Student: What is the starting design, and how does it sit? It is a nanobody against a helix-turn-helix transcriptional regulator from Rhodobacterales, possibly just one domain of that protein.

Target sequence: MSKSFRDALLEALEANNVSLQKVAAETGVSYEQLKKLKQGKSRSTNVDDALRVANFFGMSLDEFLQDESAKLRSEIVDLFDRLSASERDYLLKSARGLVGDQDPSPDQSR

Starting nanobody: QVQLVESGGGLVQVGGSLRLSCVVSGSILSLGNMGWYRQAPGKRREMVADIYIYGNTEYAGSVKGRFTISRDNAKKTSYLQMNNVKPEDTGVYYCRLLRRKQYWGQGTQVTVSS

Predicted complex (target, then binder):
Amino acid sequence: MSKSFRDALLEALEANNVSLQKVAAETGVSYEQLKKLKQGKSRSTNVDDALRVANFFGMSLDEFLQDESAKLRSEIVDLFDRLSASERDYLLKSARGLVGDQDPSPDQSR
Amino acid sequence: QVQLVESGGGLVQVGGSLRLSCVVSGSILSLGNMGWYRQAPGKRREMVADIYIYGNTEYAGSVKGRFTISRDNAKKTSYLQMNNVKPEDTGVYYCRLLRRKQYWGQGTQVTVSS
């Protein structure tokens, strides 16, 4: 499971509260190229630039492109499907307890 | 869950040396970029040194030539060797790990006295 370089970049920028200007300055990757990726005007970049960006965020390119949320969601679904009805109910009650048993807002998608 | 624990801080005389250590523990398979930051009272936290996953380093101009950052990936540890310390090096030193997101230690006090 992997995500696009654009999606990985956007996630890393948000998670680290770092500007695109800082990424460009620290990596030597063109700010204009990174801006086009962020704006959706380009979907990909060359491998050298991608490596530099991934390394700035402390990862190999493979690690940078891993969709950790998608992998976790897939594992949860697989585990859930292997449970009995009573085990599923117990798991759901436990999870609801952890999150405070509140309805998710319409804009909280999984 | 990932924890960073700094050690090695304390009182040091002007011109002296001190070595800081930061051990990373928890559910992490490999170290990412490691760094040391510092904060004096009333000032913003500032970068002191960074060491990247392939070993390249960067230093703040004020510490270049005096401080050396290193890493031991097998021990999941970053070191900051502080030589020829000055009064302006006084502050709380924080270890930082960057691997997809930032992780911070609680800090260790370094006090430079004459």

Tutor: The prediction finds no reliable placement for it. All structures and outcomes here are computed rather than measured, with each effect drawn from comparing modelled interfaces. Numbering runs sequentially along each chain, without an antibody scheme. Mutations are always in the nanobody, and each candidate is compared with the current lead, initially this design.

Student: What happens with G32R+Y52K?

Tutor: The calculation disfavors it. These mutations add positive charges to CDR1 and CDR2, but neither version docks convincingly, so no contacts explain the drop.

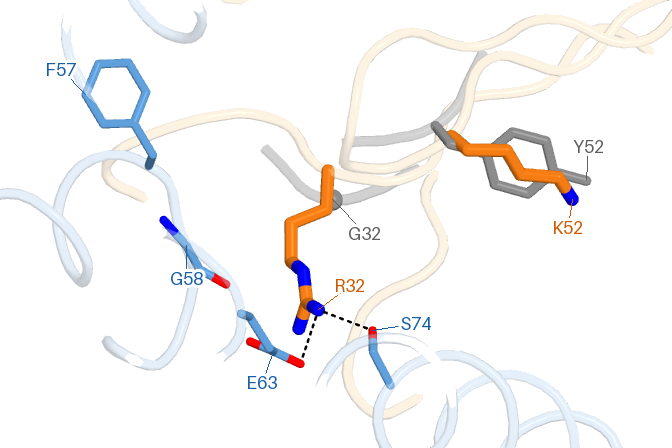
G32R+Y52K near target F57, G58, E63 and S74, with the old binder overlaid on the new pose, old side chains gray, new ones orange and target residues blue. Only one of the repeated predictions is pictured each time, with dashes for its possible hydrogen bonds; the text goes by what most predictions agree on, which may be fewer bonds.

Student: And Y54N+L98E?

Tutor: This pair is expected to reduce affinity. It shrinks a CDR2 aromatic and puts an acid in place of a CDR3 leucine. The placement remains uncertain, leaving the cause unclear.

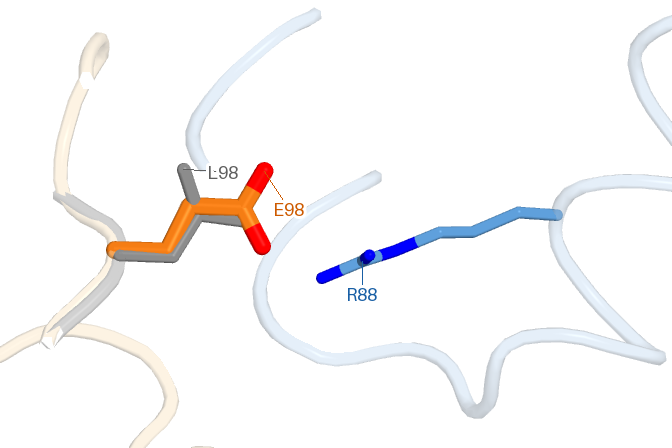
L98E near target R88, with the old binder overlaid on the new pose.

Student: What about Y52W+K101T?

Tutor: It is expected to enhance affinity and becomes the current lead. A credible pose now appears. In CDR2, W52 rests against target K22, E26 and F56, while T101 in CDR3 grazes target A15 and N16. Tryptophan's broad ring plausibly suits both the phenylalanine and the carbon stems of the charged residues, though this candidate cannot separate the two mutations.

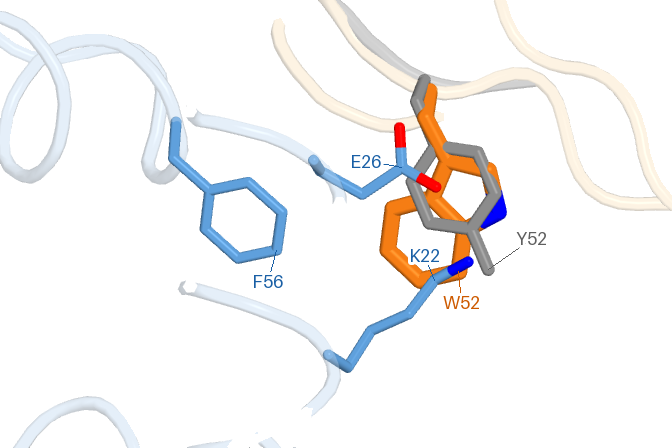
Y52W beside target K22, E26 and F56, with the old binder overlaid on the new pose.

Student: Suppose we apply W52Y, keeping T101.

Tutor: Predicted affinity falls sharply, and the pose becomes unreliable. This isolates the tryptophan as important: tyrosine's smaller ring presumably covers target K22, E26 and F56 less well. W52 stays.

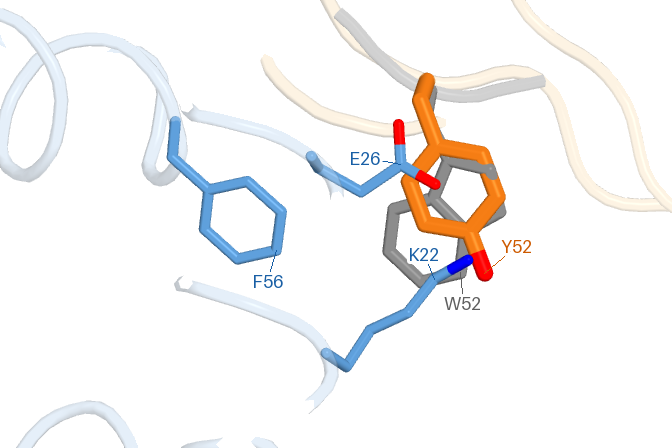
W52Y overlaid on the earlier pose beside target K22, E26 and F56.

Student: How does I53V fare?

Tutor: Expected affinity is essentially unchanged. Valine meets target N55 and F56 as isoleucine does, so the extra carbon in this CDR2 side chain seems dispensable. Nanobody S30 gains a hydrogen bond to the backbone of target G58, without evident benefit. The current lead keeps I53.

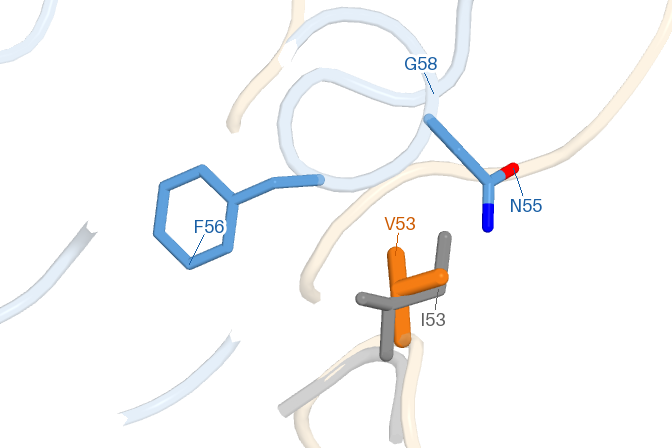
I53V with target N55, F56 and G58.

Student: What does N33G do?

Tutor: The calculation strongly favors it, making it the current lead. N33, in CDR1, lies against target F56 and hydrogen-bonds to its backbone, whereas glycine only brushes it. Nanobody Y54 also loses packing against target E26 and T27, and Q102 loses a bond to the target N16 backbone. The S30 bond to target G58 appears, but it brings no gain with I53V, so the contacts hardly explain this result. Perhaps glycine lets the loop settle more comfortably.

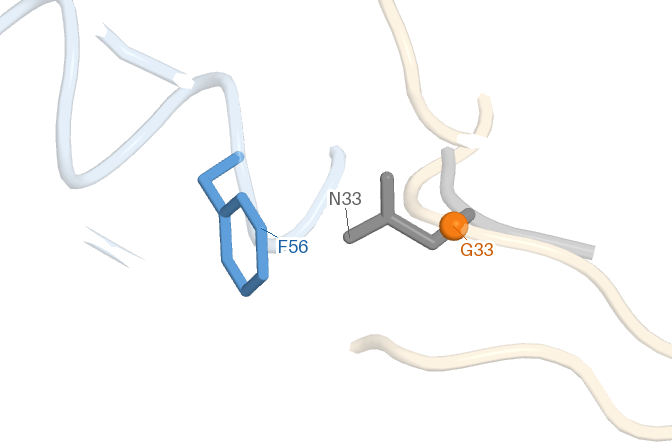
N33G beside target F56.

Student: How about W52V+R99N?

Tutor: A large reduction in affinity is expected, with no dependable pose. Valine removes the ring that covers target K22, E26 and F56. Asparagine replaces a CDR3 arginine that pairs with target E63, lies on M59 and hydrogen-bonds to the G58 backbone. Given W52Y, losing tryptophan could be enough, so R99N's share is unknown.

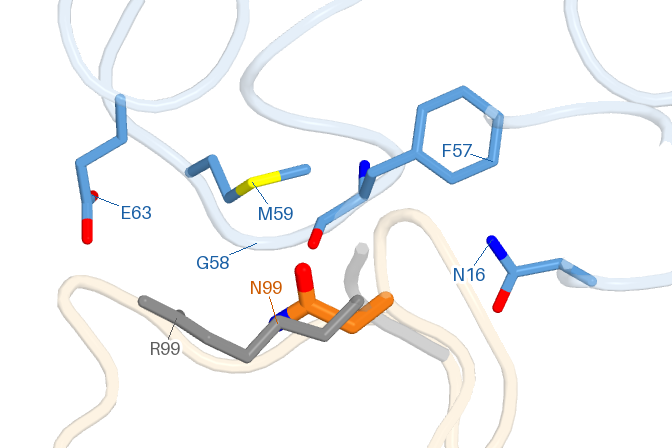
R99N overlaid on the earlier pose near target N16, G58, M59 and E63.

Student: And G32L+I53F?

Tutor: It is strongly disfavored by the calculation, and no clear placement survives. In the current lead, G32 skims target F56, F57 and G58, while I53 sits on target N55 and F56. Both replacements are bulkier, so either might crowd this stretch.

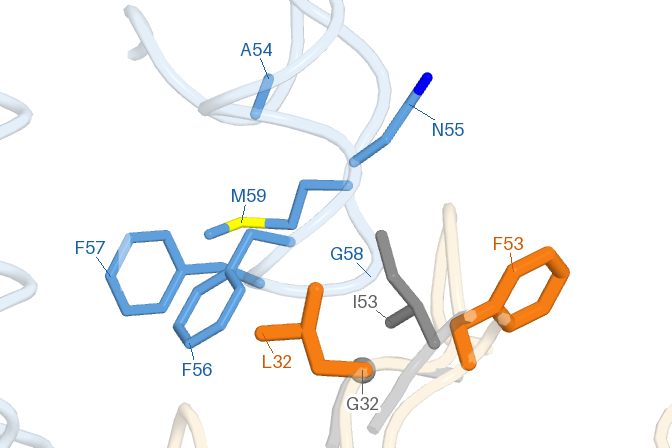
G32L+I53F overlaid on the earlier pose along target A54 through M59.

Student: What of G32F alone?

Tutor: Affinity is expected to drop steeply, again without a trustworthy pose. Changing position 32 is therefore sufficient. Glycine's light contact with target F56 through G58 may mean there is little spare room, or the loop may need a backbone shape that glycine adopts most easily.

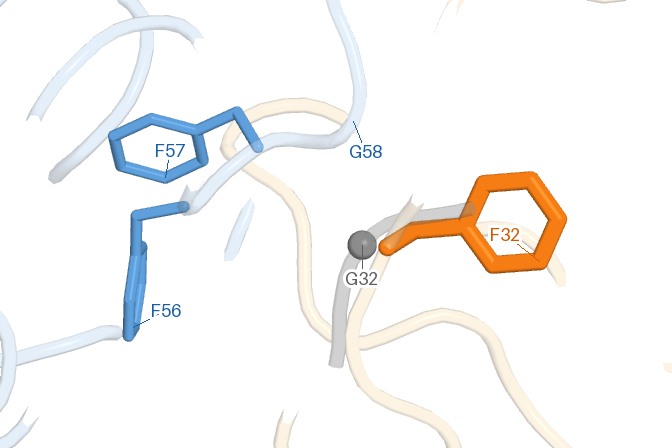
G32F overlaid on the earlier pose near target F56, F57 and G58.

Student: What comes of T101W?

Tutor: The calculation disfavors it. In the current lead, T101 hydrogen-bonds to the backbone of target A15. Tryptophan merely grazes target A15 and N16, and nanobody L98 loses its packing on target F56. A small hydroxyl side chain seems better suited to this backbone site than a large ring.

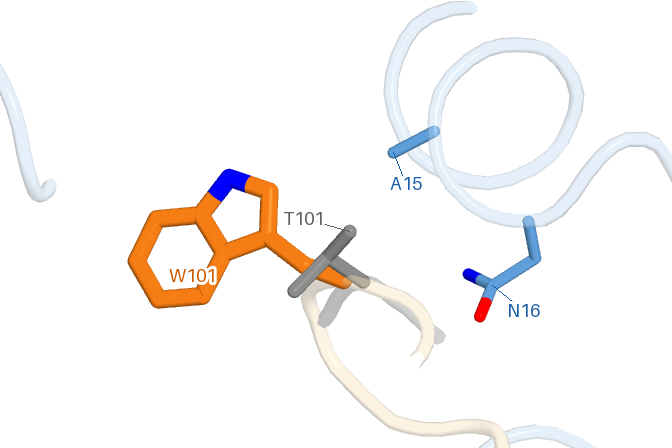
T101W beside target A15 and N16.

Student: How does G32W+I53N compare?

Tutor: It is expected to reduce affinity greatly, and the docking becomes uncertain. Tryptophan adds bulk beside target F56 through G58, while asparagine puts a polar group where isoleucine meets target F56. The result fits G32F, so it says little about I53N itself.

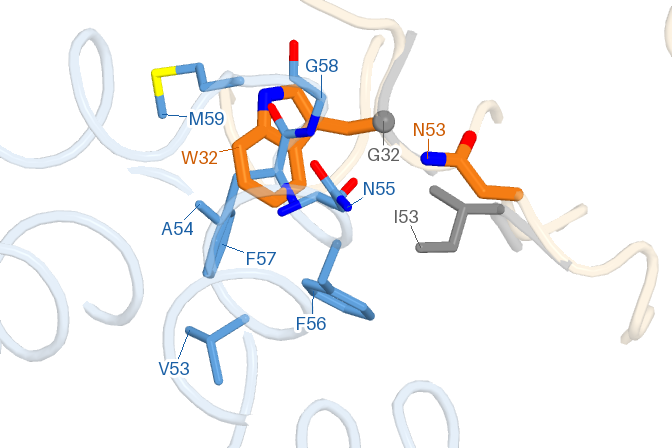
G32W+I53N overlaid on the earlier pose along target V53 through M59.

Student: And L31W+I53M?

Tutor: The calculation is about neutral, so the current lead stands. L31 in CDR1 just brushes target G58, and tryptophan adds only a glancing contact with target F57. M53 keeps target F56 but lets go of N55. Nanobody Y54 gains packing on target T27 and a bond to the target R52 backbone, while R99 loses its bond to target G58. Position 31 appears to have room for bulk that its neighbor lacks.

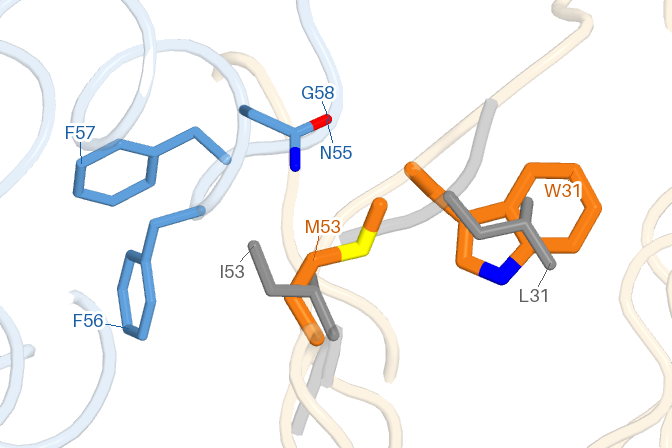
L31W+I53M near target N55 through G58, with the old binder overlaid on the new pose.

Student: What about R99L?

Tutor: Expected affinity falls a long way, leaving no reliable pose. Arginine bonds to target N16 through its own backbone and reaches target G58, M59 and E63. Leucine cannot form the salt bridge, and its branched, nonpolar side chain may also fit poorly here. This candidate cannot distinguish those causes.

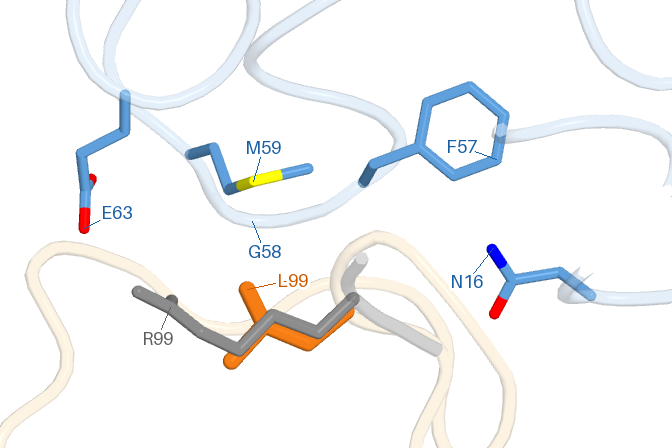
R99L overlaid on the earlier pose near target N16, G58, M59 and E63.

Student: What happens with Y54F+Q102K?

Tutor: The calculation heavily disfavors it and cannot place it with confidence. Y54, which lightly touches target E26 and T27, loses its hydroxyl. Q102 in CDR3, which lies against target N16 and bonds to it through its own backbone, becomes positively charged. Either change could be responsible.

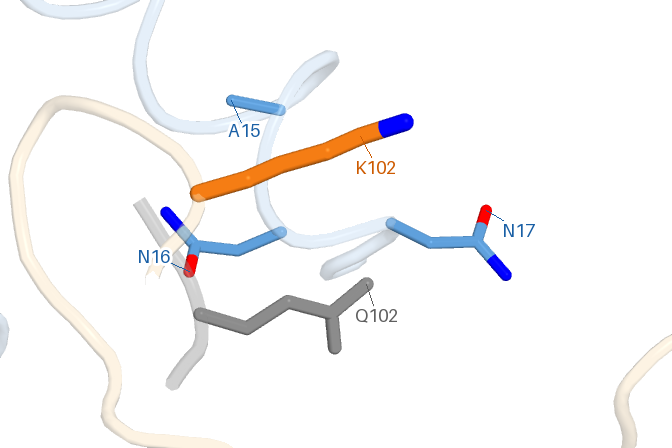
Q102K near target A15, N16 and N17.

Student: And Y54R?

Tutor: It is expected to reduce affinity. Arginine replaces tyrosine's light touch with hydrogen bonds to the backbone of target A25 and E26, but CDR3 rearranges too. Nanobody R96 gains a bond to the target N16 backbone, and R100 trades its bond to target E63 for contacts with target A8 and E11. Meanwhile L98 leaves target V18 and F56. That lost hydrophobic packing may outweigh the new polar contacts.

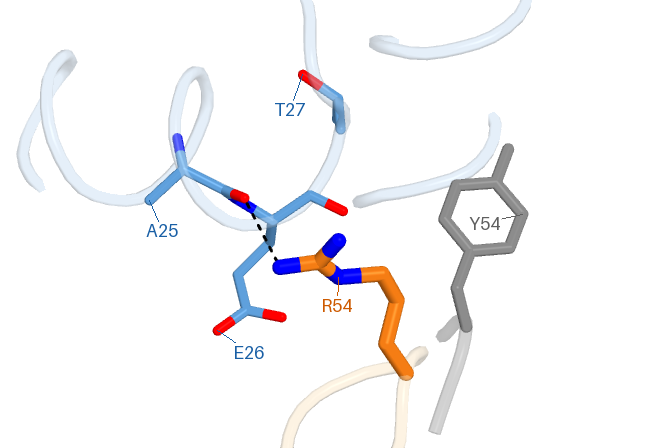
Y54R beside target A25, E26 and T27.

Student: How does R100V+T101L fare?

Tutor: A major loss of affinity is predicted, with no convincing pose. In the current lead, R100 in CDR3 lies on target M59, bonds to the E63 backbone and pairs with E68, although it is also near the like charge of target K3. T101 bonds to target A15. Two nonpolar replacements probably serve these polar partners badly, but their effects are not separated.

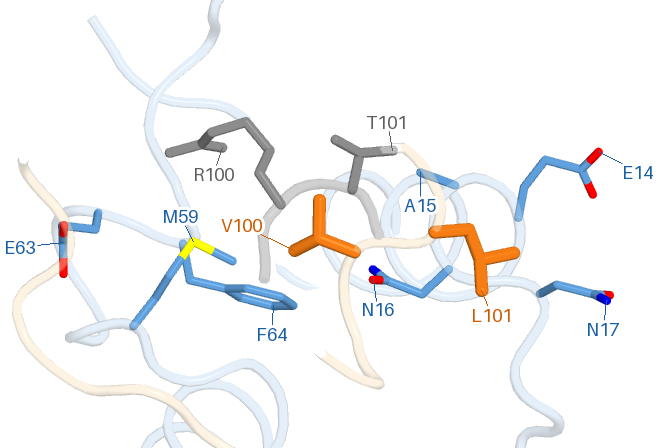
R100V+T101L overlaid on the earlier pose near target A15, N16, M59 and E63.

Student: What about I53V+R99G?

Tutor: It is favored by the calculation and becomes the current lead. V53 still meets target N55 and F56. G99 keeps the backbone bond to target N16 while giving up arginine's other contacts, including the salt bridge. Nanobody G33 now forms a backbone-to-backbone bond with target F56, and Y54 packs against target T27 and R52. R100 moves away from target K3, M59 and E68.

I53V is neutral in an earlier background, which points toward R99G without isolating it. Since the salt bridge can go, the R99L result more likely reflects an awkward side chain, with glycine perhaps allowing a closer fit.

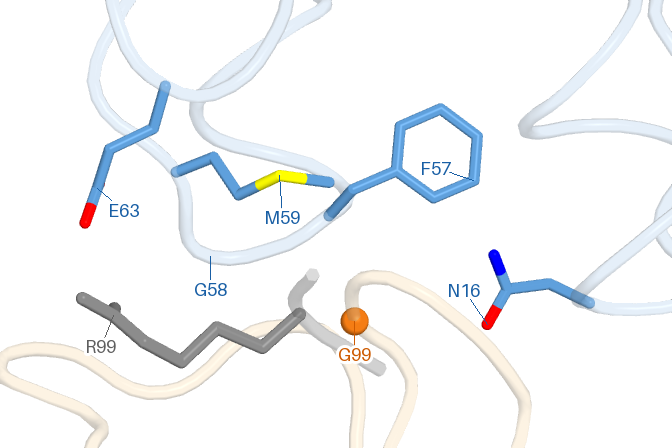
R99G near target N16, G58, M59 and E63.

Student: And E58T+Q102Y?

Tutor: Affinity is expected to fall substantially, and the pose is no longer dependable. Nanobody E58, in CDR2, pairs with target K22 despite sitting near the like charge of target E26, and threonine removes both interactions. Tyrosine adds bulk where Q102 lies on target N16 and bonds through its backbone to target A15 and N16. Either the lost salt bridge or crowding could explain it.

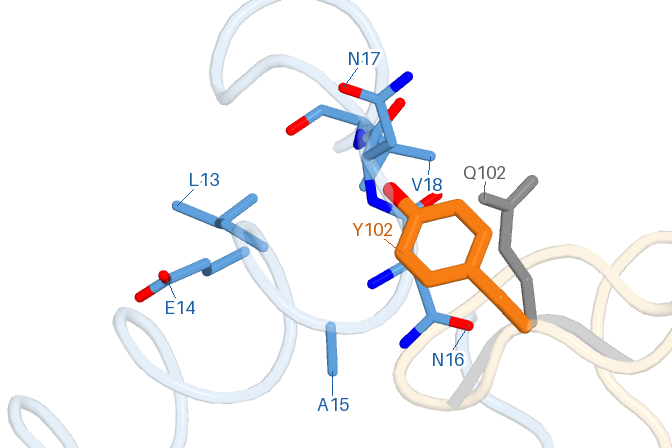
Q102Y overlaid on the earlier pose along target L13 through V18.

Student: Which design comes out best overall?

Tutor: The one carrying N33G+Y52W+I53V+R99G+K101T. The calculation favors it far above the start and gives it a confident interface.

Final nanobody: QVQLVESGGGLVQVGGSLRLSCVVSGSILSLGGMGWYRQAPGKRREMVADIWVYGNTEYAGSVKGRFTISRDNAKKTSYLQMNNVKPEDTGVYYCRLLGRTQYWGQGTQVTVSS

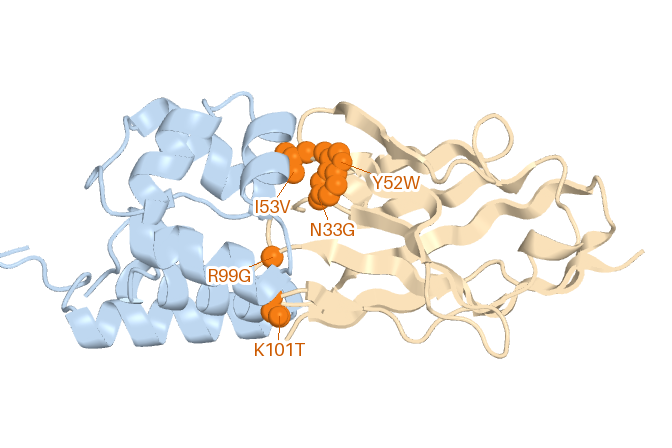
The final complex, with the target pale blue, the binder pale orange and side chains that differ from the start as orange spheres.

Student: So what does this target want from a binder?

Tutor: The predictions favor surrounding target F56. Nanobody W52 covers it along with target K22 and E26, a modest hydrophobic residue at 53 sits beside it, and L98 links it to target V18 and N16. They also favor glycine at 32, 33 and probably 99, apparently so the loops can approach closely and form backbone hydrogen bonds.

Around this core, the favored design uses T101 and Q102 to hydrogen-bond to target A15 and N16, and Y54 to pack against target T27, R52 and N55. Nanobody E58 pairs with target K22, and R100 bonds to the target E63 backbone, though E58, R100 and Q102 are never changed alone.

The predictions argue against a smaller side chain at 52, bulk at 32 or 101, leucine at 99, and arginine at 54. On this surface, close fit appears to count for more than extra polar contacts.